# Side chain by side chain: a minibinder for a YjbQ family protein

The target is a YjbQ family protein from Acidobacteriota.

Target sequence: METLTPLARRSATARRRPASTCRHASIQITTRHPTEFIDLTDQLERLVADARLRVGILNVQTLHTTTAVVVNEHEPLLLTDFQNILEAAAPGDGRYQHDDTTARTENVTGAERPNGHAHCRALLLPSSACLNVTRGRLLLGRWQRVFLVELDGPRERDISVLVFGETAQ

Starting minibinder: MGLGWESETDRHTIRVRPLSDAEERRALRQMAAALEENGFEVPDANDAADVWRRFASLSPADQARVLAAYLRKR

In silico complex, binder last:
Amino acid sequence: METLTPLARRSATARRRPASTCRHASIQITTRHPTEFIDLTDQLERLVADARLRVGILNVQTLHTTTAVVVNEHEPLLLTDFQNILEAAAPGDGRYQHDDTTARTENVTGAERPNGHAHCRALLLPSSACLNVTRGRLLLGRWQRVFLVELDGPRERDISVLVFGETAQ
Amino acid sequence: MGLGWESETDRHTIRVRPLSDAEERRALRQMAAALEENGFEVPDANDAADVWRRFASLSPADQARVLAAYLRKR
């Protein structure tokens, strides 16, 4: 059995297709406040680097119904404006059908604090972001950062990340 | 690979846990299935490069549709 095929393969395939990956990672965060914005951008960049992803996508998705994933500017006064808009849209001290323990029979898990406001706020926000990767980095505008938004903290939170694309040679 | 890692940002400890090899293979098969479910053939569903090349060739609208199919719980 000769190696003629290997030789021809070596010569004919000098320019082979780039290697690729499809990988998941899990991010776990213990949040500290009822409402907060946690910048994950550096951690997501590190995941891109760890995967050696050159060109592709990164998708980041929360696994919780009282959180969100958003892309916006990381400026402290702006984060205060975000909290004010969320309060105006779904007040923390508002009345919500979800919090009515005498009427509610579905998905009851014990003595949870009222959180109808958090669910309603989360309804107005995305639960994932799919970001392009080029030249080994997230393709973000100068001011774009990726936040986990906690709406019902403090809590332990799980975030799923998919990294998918061509890897460096 | 093997071990996860931790980092600190704005007084938060963030823990990253890589998935097992089996979970990574399942993710690849799930992506290939999402492509085929939406009418896009994959030459070798067990080859990450083939799966990626098919996905990358799609329009942005088709990519979004395939990702939505991939992300649905099964």

All structures and binding effects described here are computed rather than measured.

## The strands and their connecting loop

For the S7->D variant, predicted binding is about the same as for the starting design. Position 7 sits in the binder's first strand, where serine hydrogen bonds to the target's Q43. Aspartate keeps that bond, and its charge seems to add nothing. The starting design remains the current lead.

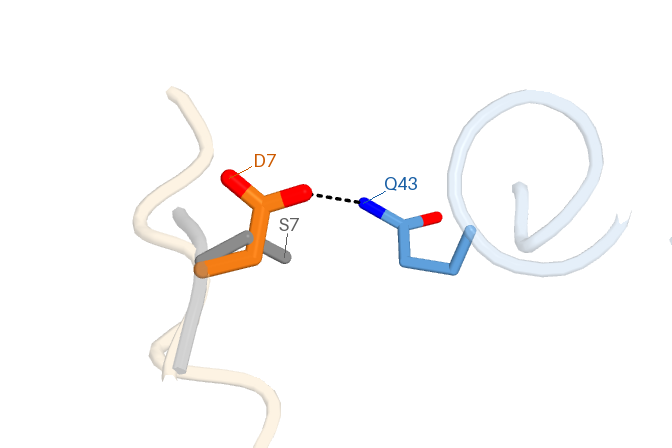
S7->D beside target Q43, with the old side chain in gray, the new one in orange and target residues in blue. The close-ups each come from a single predicted structure, whose polar contacts are dashed; the text follows the consensus of the predictions, so the two can differ.

R11->G is predicted to strengthen binding. In the loop between the strands, R11 makes a backbone hydrogen bond to the target's R32, whereas glycine only grazes that residue. Nearby, the binder's I14 gains contact with target L40. Glycine may let the loop turn more easily, and it removes a positive charge near a target arginine, though the contacts establish neither explanation. This variant becomes the current lead.

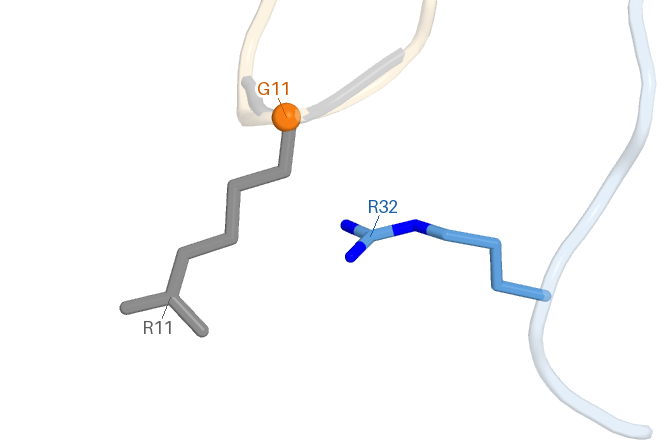
R11->G next to the target's R32.

## The first and third helices

There is reason to expect that A27->R makes binding much weaker. The alanine, in the first helix, lightly brushes the target's C22 and H24. With arginine there, the binder cannot be placed reliably on the target, so there are no new contacts to inspect. A long, charged side chain may simply not fit. The current lead keeps A27.

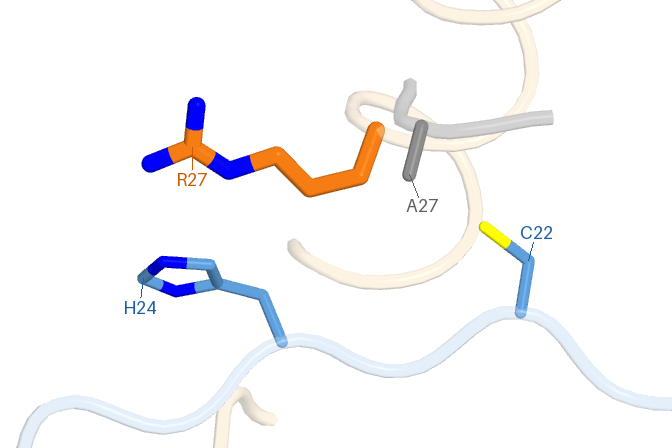
A27->R with target residues C22 and H24.

For E24->N together with L71->E, the predicted binding outlook is positive. In the first helix, E24 forms a salt bridge with target R23 and a hydrogen bond to target T21. Asparagine gives those up, but still rests against R23 and bonds to the backbone of target H24. In the third helix, glutamate keeps leucine's contact with target Q61 and adds hydrogen bonds to target N59 and S128, which leucine's side chain cannot make.

Elsewhere, binder W5 loses touch with target L47, and binder Y70 with target H24. A better match to polar neighbors plausibly outweighs these losses, but neither substitution can take the credit alone. Both enter the current lead.

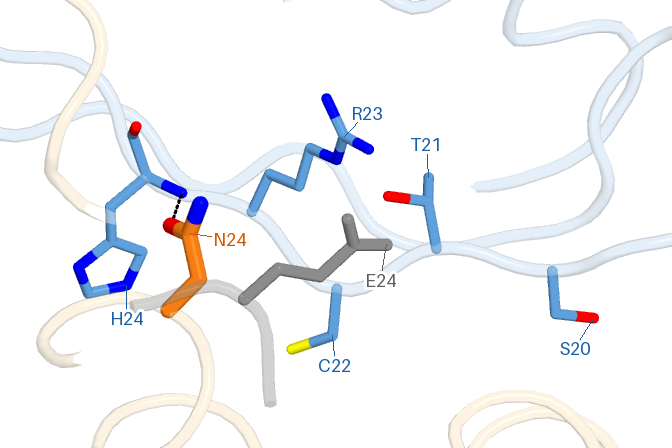
E24->N alongside the target stretch from S20 to H24.

E71->H is predicted to be a setback. Histidine still lies against target Q61 and bonds to target N59, but trades the hydrogen bond to target S128 for one to Q61. Binder W5 also regains target L47. Being polar is apparently not enough here: glutamate's charge or flexible reach may suit this patch better than a ring does. E71 stays.

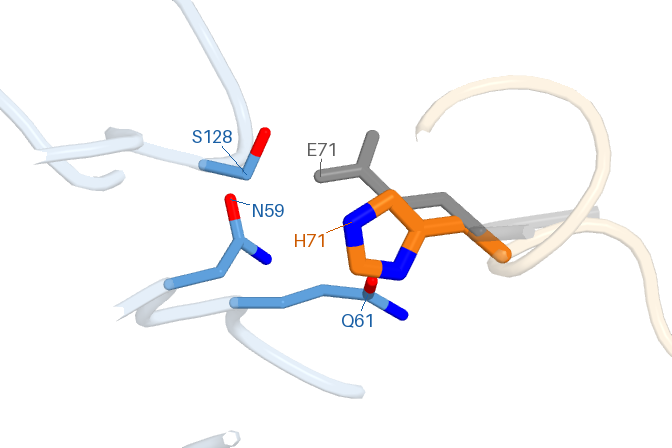
E71->H among the target's N59, Q61 and S128.

With A27->N, the modelled interface binds about as well as the current lead's. Asparagine turns alanine's glancing contact with target H24 into packing and a hydrogen bond, and binder D21 gains a salt bridge to target R23. Meanwhile, binder Y70 shifts from target L162 to H24, and E71 loses its bond to target S128. The gains and losses seem to cancel. Position 27 appears to have room for a small amide, unlike arginine, but the current lead retains alanine.

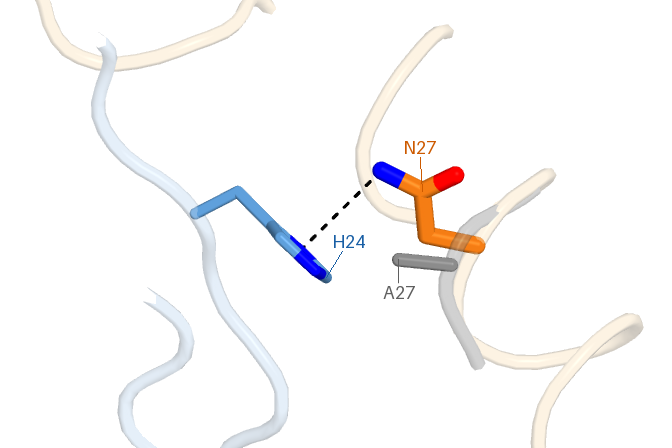
A27->N beside the target's H24.

## Helix surfaces and outlying loops

A49->I is predicted to weaken binding sharply. This alanine in the second helix only skims target S20, yet isoleucine leaves the binder without a dependable bound arrangement. Its branched bulk may crowd the target or disturb the helix, so a faint contact need not mean spare room. The substitution is dropped.

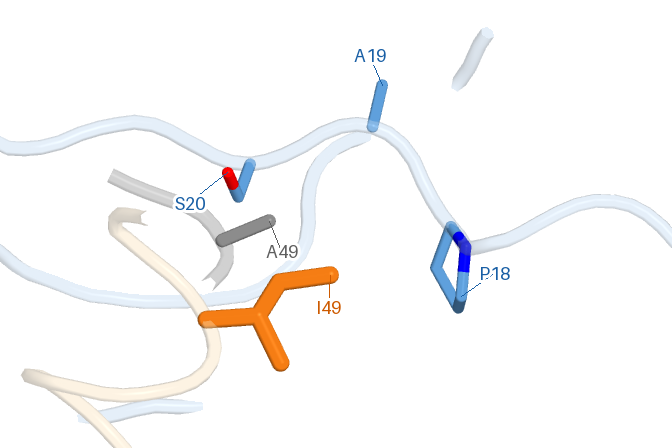
A49->I near target residues P18, A19 and S20.

D10->E can be expected to make binding neither stronger nor weaker. In the loop between the strands, aspartate hardly reaches target H74, while the longer glutamate hydrogen bonds to it. Such a bond may only repay the cost of displacing water and restraining a flexible side chain. The current lead keeps D10.

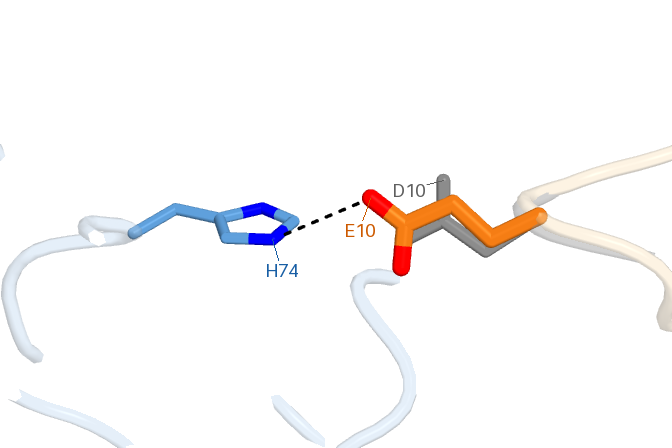
D10->E with the target's H74.

The computed binding outlook for R74->Q is positive. Arginine at the binder's C-terminus has no lasting contact with the target, whereas glutamine settles against target Q61, which binder E71 also touches. A shorter, neutral amide may sit more comfortably on this polar patch. Q74 joins the current lead.

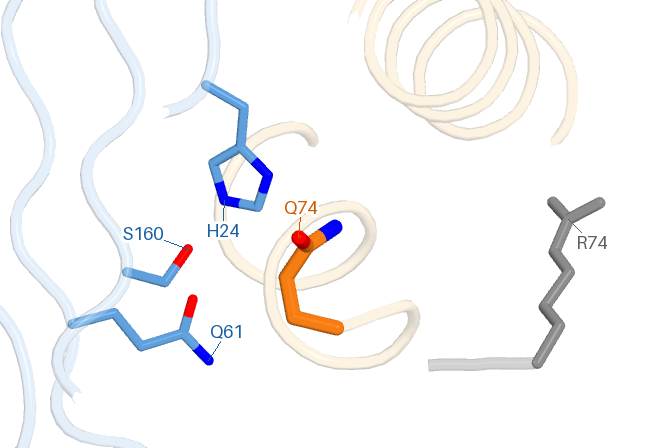
R74->Q with target H24, Q61 and S160, the old binder laid onto the new pose.

M31->Y is likely a major setback for predicted binding. Methionine in the first helix nestles against target F164, and with tyrosine no convincing complex emerges. Methionine can bend to fit a hydrophobic surface, while a rigid ring with a polar tip probably cannot use the same space. M31 stays.

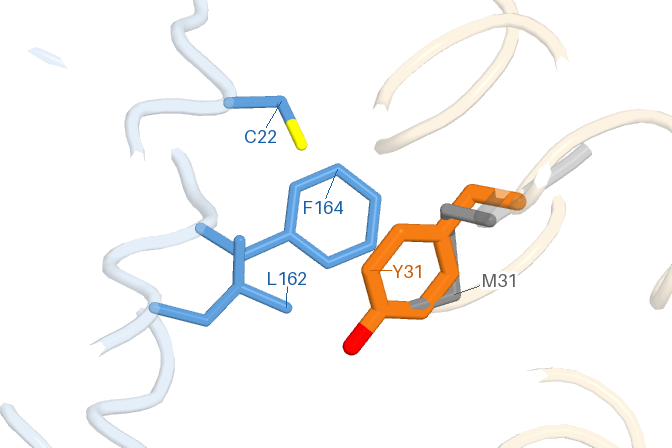
M31->Y among target residues C22, L162 and F164.

## Around the target's R17

For the D47->L variant, the interface is predicted to bind much as before. Aspartate, in the loop before the second helix, forms a salt bridge with the target's R17, and leucine finds no stable partner. That bridge seems to contribute little, as is common for charge pairs exposed to water. The current lead keeps D47.

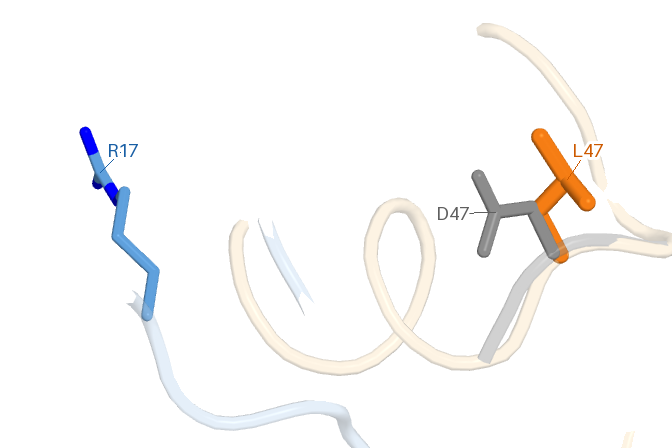
D47->L beside the target's R17.

R53->K leaves predicted binding essentially unchanged. The arginine, in the second helix, holds its positive charge close to that of target R17. Lysine stays clear of the target, and binder W52 gains a hydrogen bond to target E166. The apparent repulsion may have cost little to begin with, and R53 is retained.

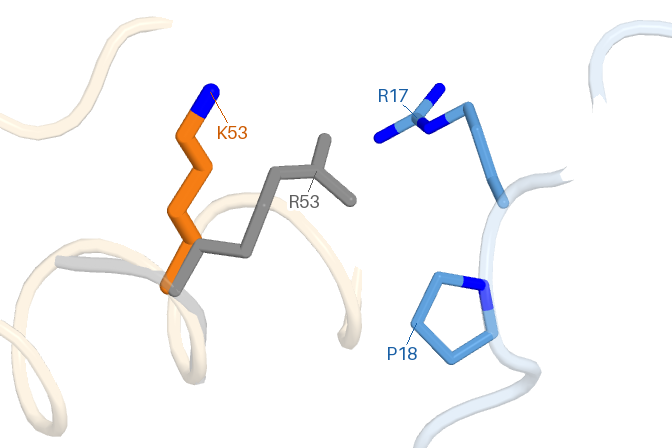
R53->K with the target's R17 and P18.

## The second strand and the helical contacts

There is reason to expect that H12->Q combined with Y70->G makes binding far weaker. In the second strand, H12 lies against target I29, R32, E36 and I38 and hydrogen bonds to E36. Glutamine loses E36, keeps the other neighbors, and bonds to target R32 and the backbone of target T30. In the third helix, glycine removes tyrosine's contact with target L162, while neighboring E71 loses its hydrogen bond to target N59 and its backbone bond to target Q61.

Glycine could both leave a gap and loosen the helix, but the lost E36 contact may matter too. The effects cannot be separated, and neither substitution is kept.

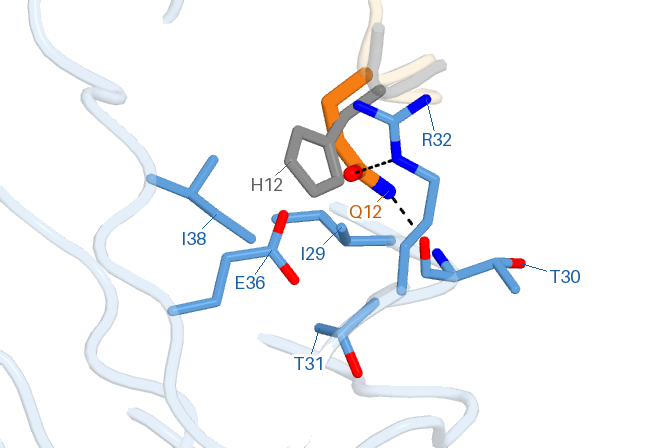
H12->Q with target residues I29, T30, R32, E36 and I38.

For L67->V, the modelled binding outlook is positive. Leucine in the third helix touches target I57 and C130, while valine keeps only C130. Binder W52 gains its bond to target E166, but that also appeared with R53->K to no benefit, so the contacts do not readily explain the gain. Perhaps a smaller hydrophobic side chain lets the helices seat better. V67 passes into the current lead.

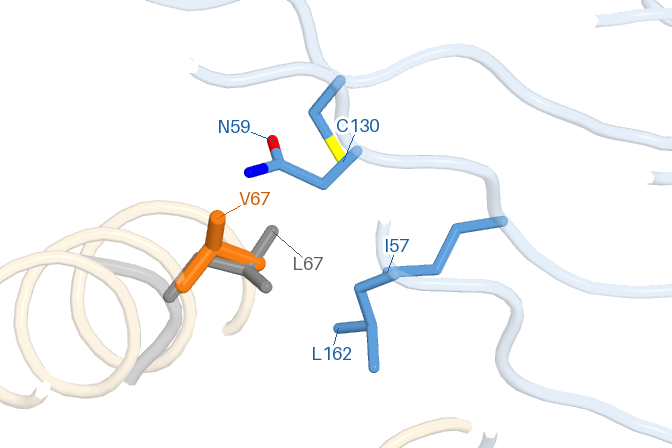
L67->V among the target's I57, N59, C130 and L162.

R53->Y is predicted to be a wash. Tyrosine replaces the like-charge encounter with packing against target R17 and E166. It also hydrogen bonds to E166, but binder W52 loses its own bond to that residue. With arginine, lysine and tyrosine ranking alike, position 53 looks permissive, and the current lead is unchanged.

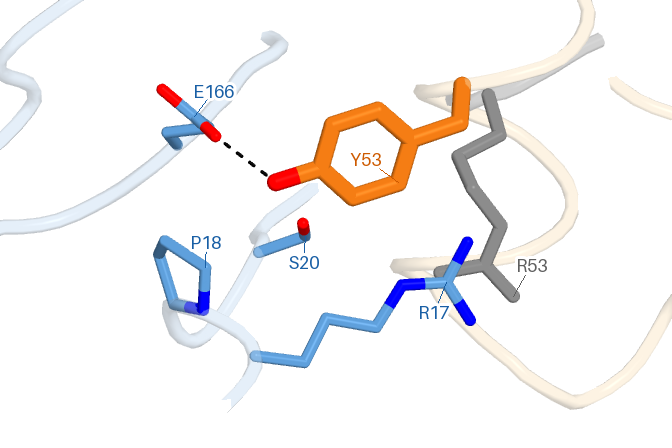
R53->Y near target residues R17, P18, S20 and E166.

For the I14->A variant, computed binding is about the same. Isoleucine in the second strand touches target I29, L40 and Q43, and alanine loses only L40. Binder V16 picks up target I27, while binder T9 swaps its interactions, now bonding to the backbone of target D39 and leaning on Q43. These adjustments may compensate, or the L40 contact may be worth little. I14 stays.

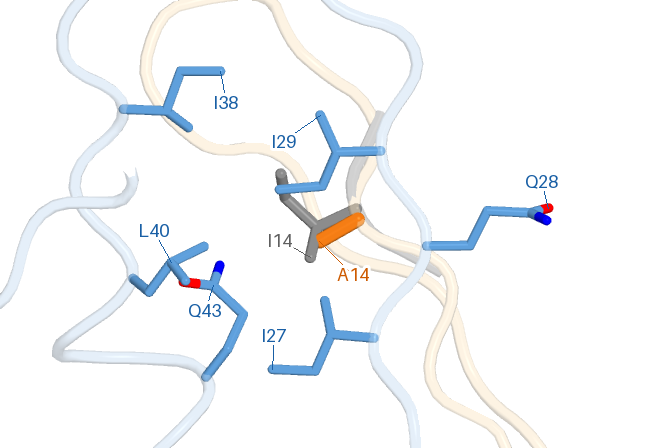
I14->A with target residues including I27, I29, L40 and Q43.

E71->K is predicted to weaken binding greatly. Lysine still touches target Q61 and bonds to target S128, but the hydrogen bond to target N59 and the backbone bond to Q61 disappear. Binder Q74 also loses its hold on Q61. Together with the milder decline for histidine, this suggests that the patch prefers a hydrogen bond acceptor, ideally a carboxylate. Lysine's side chain can only donate. The current lead keeps E71.

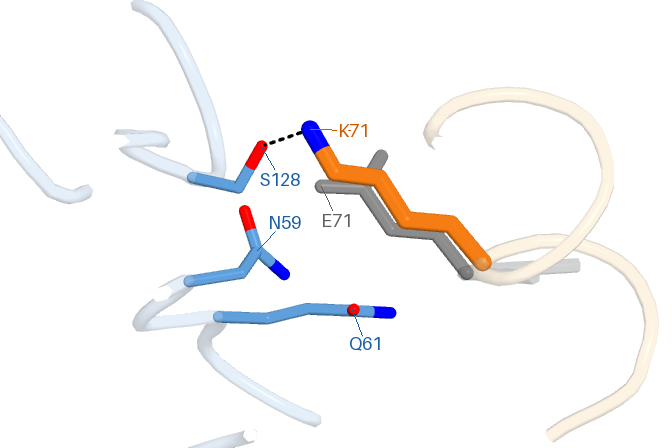
E71->K among the target's N59, Q61 and S128.

## The loop into the first helix

There is reason to expect that L19->Q makes binding stronger. Leucine rests against target H24, with a hydrogen bond between their backbones. Glutamine also bonds to the H24 backbone but lies against target A25. Binder E23 now touches and hydrogen bonds to H24, and the binder's R17 closes in on target S26, although binder V16 loses target L47. Replacing leucine may free H24 for a polar partner. This variant becomes the current lead.

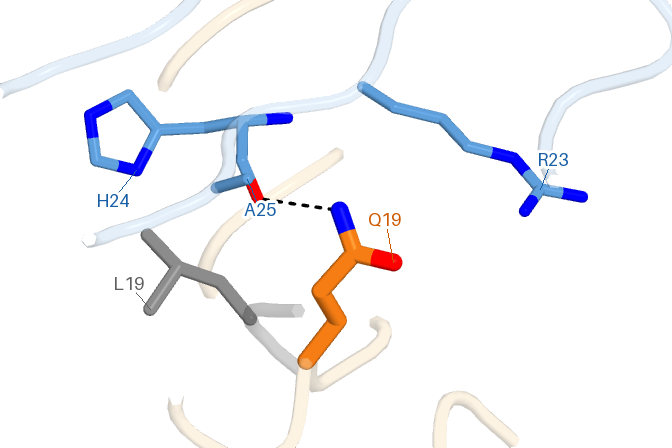
L19->Q beside target residues R23, H24 and A25.

## What this target wants

The top-ranked design carries R11->G, L19->Q, E24->N, L67->V, L71->E and R74->Q. It is predicted to bind far better than the starting design, and its interface is modelled with confidence.

Final sequence: MGLGWESETDGHTIRVRPQSDAENRRALRQMAAALEENGFEVPDANDAADVWRRFASLSPADQARVVAAYERKQ

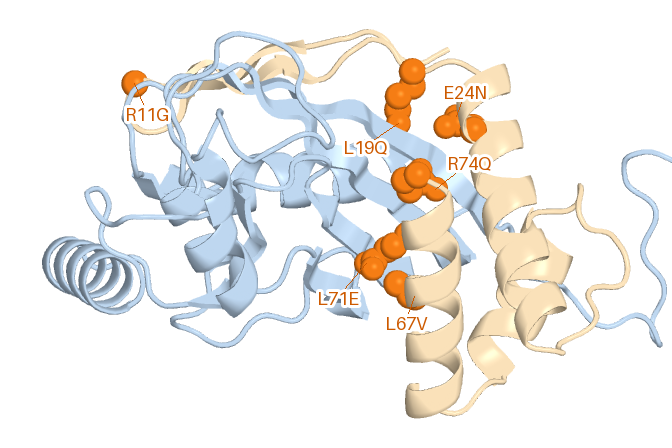
The whole final complex, with the target in pale blue, the binder in pale orange and side chains that differ from the start as orange spheres.

The predictions favor a binder that pairs its backbone with the target's strand at S26 and Q28, here through binder positions 17 and 15. Nearby, binder W5 covers target Q43, R46 and L47, and binder H12 bonds to target E36. A hydrophobic cluster of binder M31, V51, W52 and F55 gathers around target F164, while the compact V67 meets target C130 and the aromatic Y70 meets target L162. The roles of the backbone pairing, W5, V51, W52 and F55 rest on modelled contacts alone.

At the target's polar patches, the predictions favor well-matched polar side chains. Binder position 71 does best with glutamate facing target N59, Q61 and S128, with glutamine nearby at 74. Amides at binder positions 19 and 24 engage the backbone of target H24, though N24 is never assessed alone. In the loop between the binder's strands, glycine is preferred to arginine at 11.

The predictions argue against bulky side chains at binder positions 27 and 49, tyrosine at 31, histidine or especially lysine at 71, and replacing H12 and Y70 together with glutamine and glycine. The substitutions tried at 7, 10, 14, 47 and 53 make little predicted difference, even where they add a hydrogen bond or remove a salt bridge.